# Substitutions in a minibinder against a DUF4232 domain-containing protein

The starting design was a 65-residue minibinder modelled against a DUF4232 domain-containing protein from Actinomycetes.

Target sequence: MRTLPIAVTALAATLTLTLTACGGDDDGSGGDKKTGGEKKTSSSTACPADKLSQEVVASEAPAAGDTGTVSVTLTNGSGADCTLKGFPTVELNAGTTSWAVAPEKSAEPEKLTVKQDETAGFTITYVRGPAGDAEKGAAATTVKCELPGADGELSFAWKYGEVALKSASKPDASVTPLQRTGD

Starting design: GDEYDVYIYRRRYGEDDYYQYVIDIYNPRRREYREYTFYGREYEFYYYIYRRLPRYRDYFELYIR

Co-folded model of the target and the binder:
Amino acid sequence: MRTLPIAVTALAATLTLTLTACGGDDDGSGGDKKTGGEKKTSSSTACPADKLSQEVVASEAPAAGDTGTVSVTLTNGSGADCTLKGFPTVELNAGTTSWAVAPEKSAEPEKLTVKQDETAGFTITYVRGPAGDAEKGAAATTVKCELPGADGELSFAWKYGEVALKSASKPDASVTPLQRTGD
Amino acid sequence: GDEYDVYIYRRRYGEDDYYQYVIDIYNPRRREYREYTFYGREYEFYYYIYRRLPRYRDYFELYIR
């Protein structure tokens, strides 16, 4: 009975510093403000992306033409209520090439208040494209997701095969709005 | 149960002892990938594993020495 192999770990990382491309952001230190005049009504703040733990569960499409799914669940670990809203802005990337994933038609996004330890999520559905055919399949390697209403963005490796292209700039894929998950 | 390929790694994220932890799991029979990402200090990750992901606790104990 062999259950699980031993994991290999890398301690000091440096692998994908794509995010840290130079200095972390822009230094959002720019200015902020004590001008708190208008926040008088919003009782909660945008969820900080680096305080949302992520679970990505993907069912890889097995062959070109098949459908796969990638579901992302975000858990608020910030210690306070925070908000998320809308559709994530999802981009598949390969080097300097990127493809925007369209929002699912007819969905109505809503603003969510997510308490500590509560979850919200979204799903990307895609059609697998053929390997080795850049006109019909996007060989994406990473995904970037901007969360409207949240502070920052998140990303993960795309390990799920090529994504079929309806045209040079349009992947055959869609994304749901952010929704509360659970119960 | 199913056999899984599992590994855990981290990299610095910000300053001091604040990290991005990643747990990657692949189930080859189902062609299913599962990836958890957590941002925090080591003691917070320890609590996260034990509270939220108890199935993977043994892998974490091998990771932390």

The binder's third strand lay alongside a target strand, with backbone hydrogen bonds from R31, Y33, E35 and T37 to target E60, A58, V56 and Q54, respectively. Salt bridges joined binder D24 and E35 to target K159, R31 to target E60, and R34 to target E55. From the binder's first helix, Y48 rested on target S53 and R52 paired with target D117.

Nothing was measured in the laboratory: all structures and outcomes were computed. Each variant was made from, and compared with, the best design so far. Residues belong to the binder unless marked as the target's.

## 1. D24Y/T37L

D24, on the second strand, paired with target K159, while T37 lay against target Q54. Predicted affinity was far lower, and the starting design was kept. With no reliable pose and two simultaneous changes, the lost charge could not be separated from the bulkier side chain at 37.

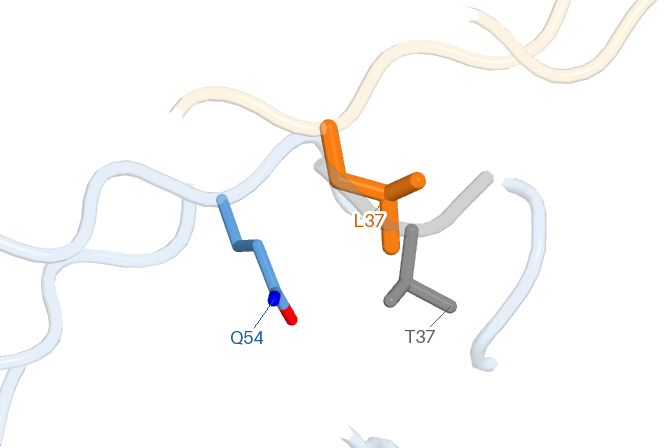
T37L beside target Q54, with the old side chain in gray, the new one in orange and target residues in blue. In every panel, a dashed line is a polar contact in that particular model; only those that persist from model to model count as bonds in the text.

## 2. T37S

This substitution removed a methyl group from the residue facing target Q54. It was predicted to boost binding and was carried forward. Serine kept the backbone pairing and added a side-chain hydrogen bond to target Q54, perhaps because its hydroxyl could turn more freely. As the binder shifted, Y18 gained a hydrogen bond to target D50, and R31 lost its salt bridge to target E60 and its contact with target P62.

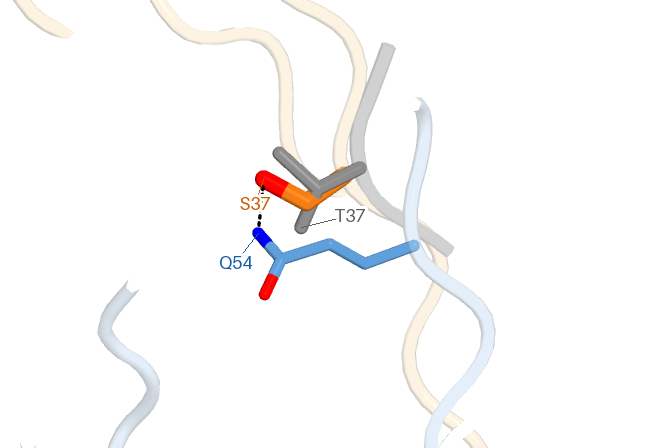
T37S beside target Q54.

## 3. Y33L

Y33 bonded to the backbone of target A58 and lay against target E60, K159 and Y160. By the model, the leucine variant was far less likely to bind, and it was discarded. No credible complex emerged. A branched aliphatic group may be a poor replacement for a flat ring beside lysine and tyrosine.

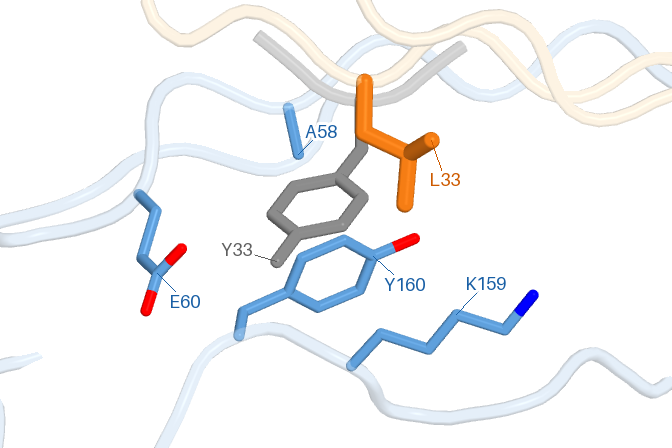
Y33L with target A58, E60, K159 and Y160.

## 4. R34M/E35Q

On the third strand, R34 paired with target E55 and touched target V57; E35 bonded to the backbone of target V56 and paired with target K159. The calculation strongly disfavored neutralizing both, so they were retained. The pose was uncertain. Losing two salt bridges was a plausible cause, although neither substitution was tested alone.

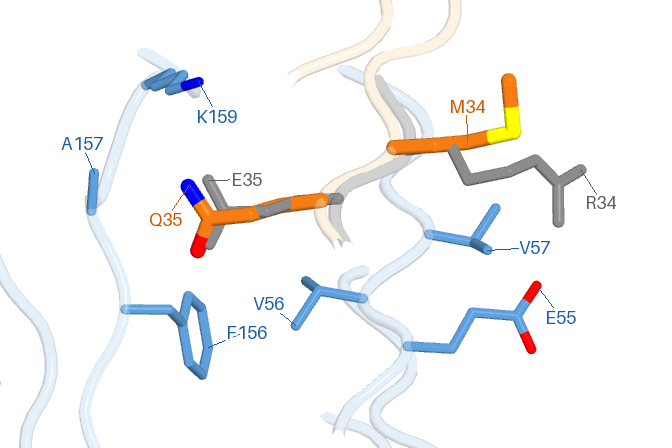
R34M/E35Q with target E55, V56, V57 and K159.

## 5. D24F

Here the salt bridge from D24 to target K159 was removed with no other change. The variant was expected to be a much weaker binder and was dropped. It could not be placed reliably on the target. Together with the tyrosine in variant 1, this suggested that a bulky ring could not stand in for the short carboxylate.

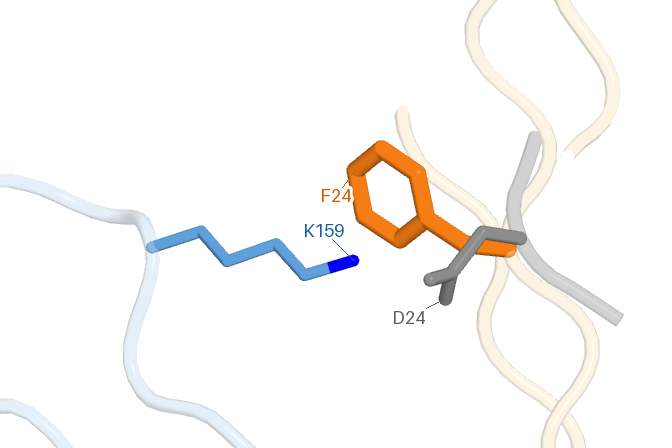
D24F beside target K159.

## 6. F38Q/Y48T

F38, on the third strand, only grazed target S53, whereas Y48 rested on it. Predicted affinity fell, and the pair was not kept. In a shifted pose, Q38 took up contact with target S53 and T48 had no stable partner. Q20 gained a hydrogen bond to the backbone of target S155, while S37 packed less against target Q54. The new contacts apparently did not offset the losses, but neither substitution could be singled out.

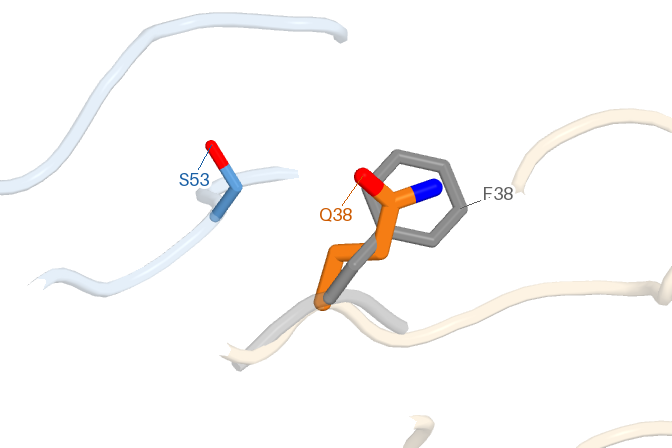
F38Q beside target S53.

## 7. E32N

E32 lay against target V57, near the start of the third strand. Asparagine was predicted to diminish binding, so glutamate stayed. N32 made no lasting contact, and the binder moved. The shorter side chain probably could not reach the valine.

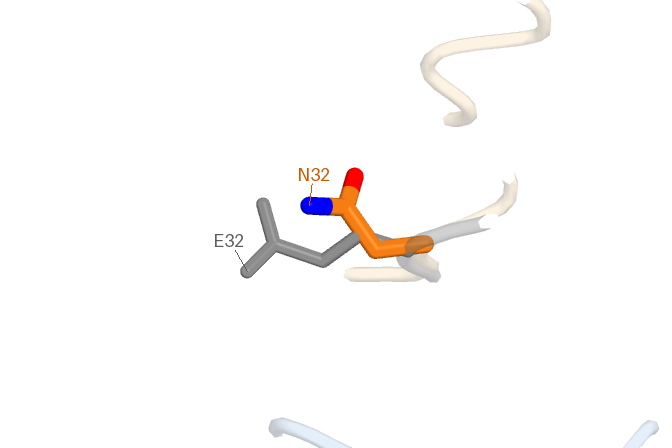
Close-up of E32N.

## 8. D24E/Y33Q

Both original residues contacted target K159, D24 through its charge and Y33 through packing. The calculation heavily disfavored this variant, which was set aside. No trustworthy pose was found. Loss of the ring could have been enough, given Y33L, so whether position 24 tolerated a longer acid remained open.

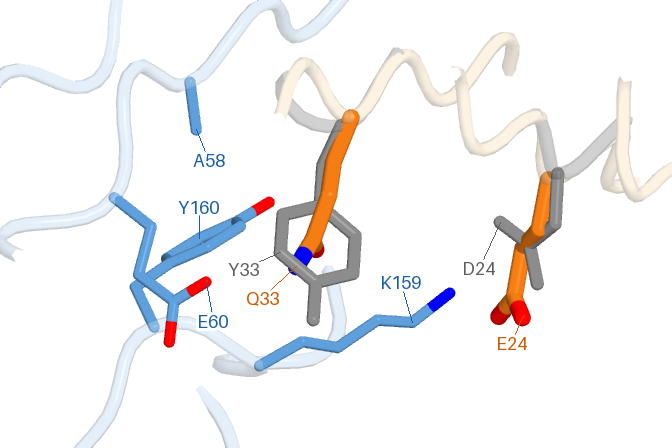
D24E/Y33Q with target A58, E60, K159 and Y160.

## 9. S37T/P54A

S37 hydrogen-bonded to target Q54, while the binder's P54 sat in a loop with no persistent target contact. The variant was far less likely to bind, by the model, and was not pursued. Its placement was unresolved. Restoring threonine undid an earlier gain, but the starting design had docked with threonine, so the proline may also have mattered, perhaps by stiffening its loop.

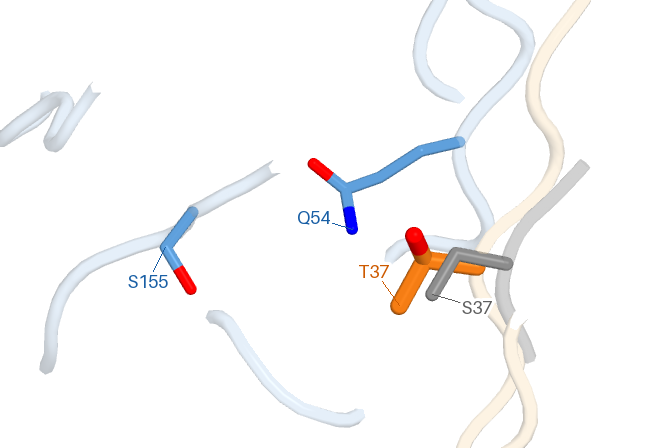
S37T with target Q54 and S155.

## 10. Y48L

Y48, which reached from the first helix to target S53, was now changed alone. Predicted affinity dropped sharply, and tyrosine was retained. L48 lost touch with the target, and F38 moved against target S53. The shift also broke the Y18 hydrogen bond to target D50 and the R52 salt bridge to target D117. Like threonine, leucine seemed too short to reach the target from here.

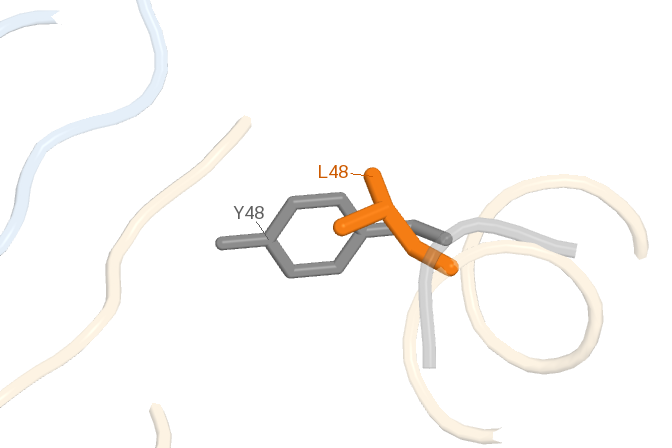
Close-up of Y48L.

## 11. Y33M

A flexible side chain replaced the ring that lay against target E60, K159 and Y160. The result was expected to be a far weaker binder and was discarded. In a shifted pose, M33 kept the backbone bond to target A58 and still touched target K159 and Y160, though not target E60. As with leucine, hydrophobicity without a ring appeared insufficient.

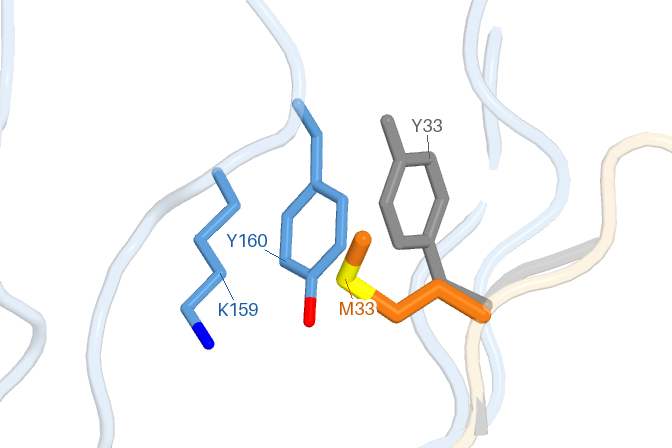
Y33M with target K159 and Y160.

## 12. F38Y

This substitution added a hydroxyl to the ring that brushed target S53. The calculation favored it, and it joined T37S in the best design so far. Y38 itself still made only marginal contact. Elsewhere, Y13 and Q20 gained hydrogen bonds to the backbones of target E153 and S155, respectively, and Y18 packed against target D50. The benefit therefore seemed indirect.

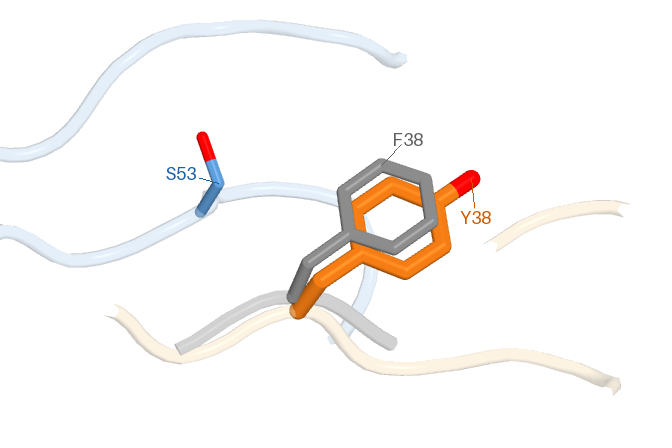
F38Y beside target S53.

## 13. Y47R

Y47, in the first helix, had no regular contact with the target. Predicted affinity was essentially unchanged, and the variant was not adopted. R47 likewise found no partner, consistent with a position outside the interface.

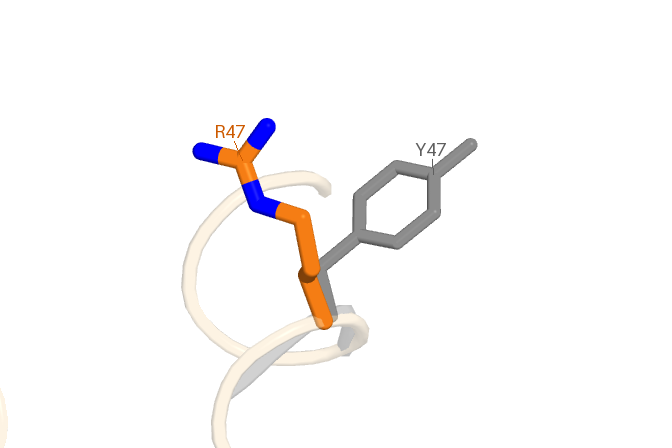
Close-up of Y47R.

## 14. Y33F/Y47R

By this stage Y33 lay against target K159 and Y160, while Y47 remained clear of the target. The variant was more likely to bind, by the model, and both substitutions were carried forward. F33 preserved that packing and the backbone bond to target A58; R47 remained without a partner. Because Y47R alone had been neutral, Y33F probably supplied the gain. The ring appeared to matter and its hydroxyl to be dispensable, although the contacts did not explain the improvement.

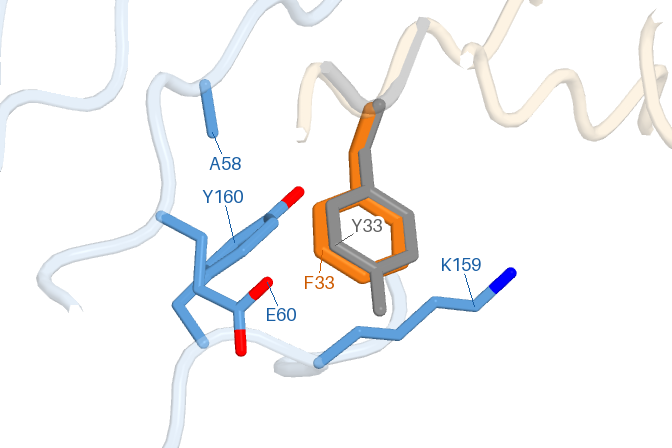
Y33F with target A58, E60, K159 and Y160.

## 15. S37H

S37 now paired with the backbone of target Q54 and packed against that residue. Histidine was predicted to diminish binding greatly, so serine stayed. H37 kept these contacts and reached target F156, but the binder shifted. Y13 lost its bond to target E153, Y18 traded target D50 for target K51, and R31 regained its contacts with target E60 and P62. The larger side chain may have pushed the neighboring loop contacts out of place.

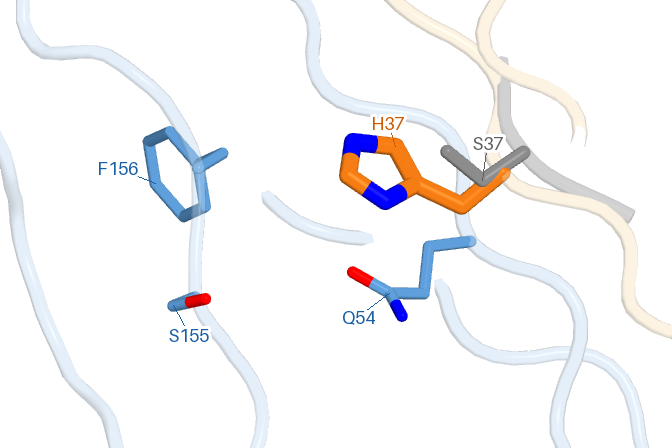
S37H with target Q54, S155 and F156.

## 16. E35R/Y38F

E35 still bonded to the backbone of target V56, though it no longer paired with target K159; Y38 skimmed target S53. Predicted affinity was much lower, and neither substitution was kept. The binder adopted a different pose, in which R35 held the backbone bond and touched target F156, while F38 remained marginal. A positive charge near target K159 may have been unfavorable, but the variant also reversed the earlier gain at 38.

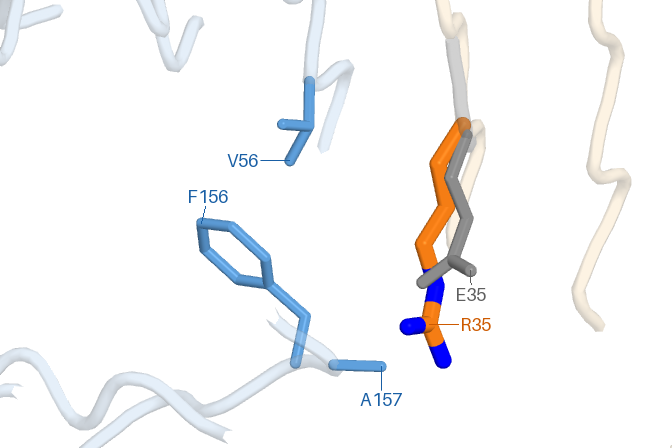
E35R with target V56, F156 and A157.

## 17. E35M/R52S

E35 contributed its backbone bond to target V56, and R52 its salt bridge to target D117. This variant was expected to be a much weaker binder and was dropped. M35 kept the bond and packed against target V56 and F156, while S52 made no stable contact. In the shifted pose R31 touched target P62, but the Y13 and Q20 bonds to the target backbone and the Y18 packing on target D50 disappeared. The added hydrophobic contact apparently did not make up for the losses, which either substitution could have caused.

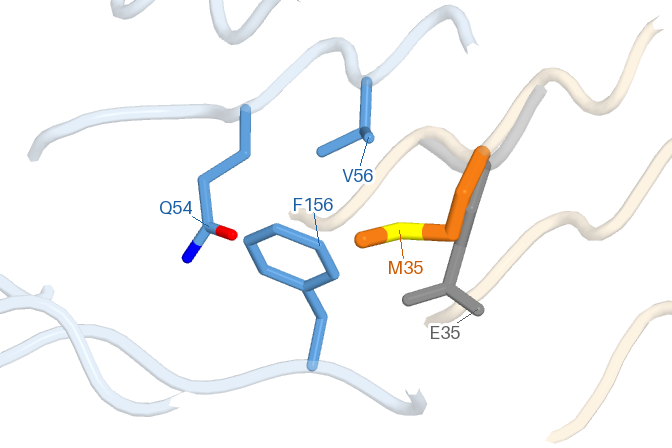
E35M with target Q54, V56 and F156.

## The final design and what the target wants

The best design overall was variant 14, carrying Y33F/T37S/F38Y/Y47R. Its interface was modelled with confidence, and its predicted affinity was far above that of the starting design.

Final design: GDEYDVYIYRRRYGEDDYYQYVIDIYNPRRREFREYSYYGREYEFYRYIYRRLPRYRDYFELYIR

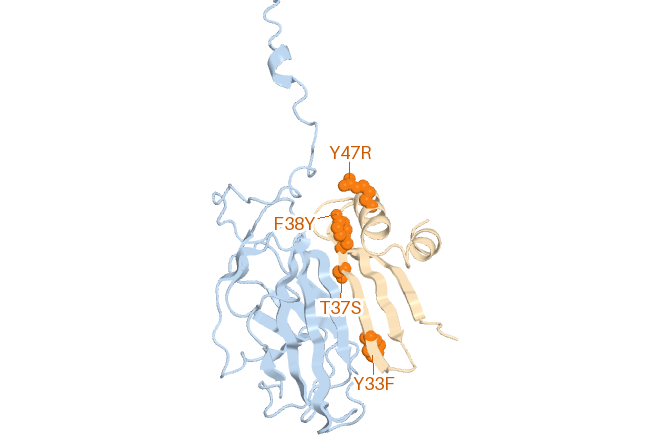
The final complex, with the target in pale blue, the binder in pale orange and side chains that differ from the start as orange spheres.

The predictions favored a binder strand paired through positions 33, 35 and 37 with target A58, V56 and Q54. Along it, they preferred an aromatic ring at 33, best phenylalanine, against target K159 and Y160; a small serine at 37; tyrosine at 38; and glutamate over the shorter asparagine at 32, beside target V57. Around the strand, they favored aspartate at 24 for target K159 and tyrosine at 48 for target S53, while position 47 tolerated arginine. R34, E35 and R52 also appeared worth keeping, although each was changed only in combination. Y13, Y18, Q20, Y36 and Y39 completed the modelled interface but were never varied.

The calculations argued against non-aromatic residues at 33, rings at 24, bulk at 37 and shorter side chains at 48. All three variants that newly touched target F156 were disfavored, so an added contact was no sign of higher predicted affinity when the binder moved out of its pose.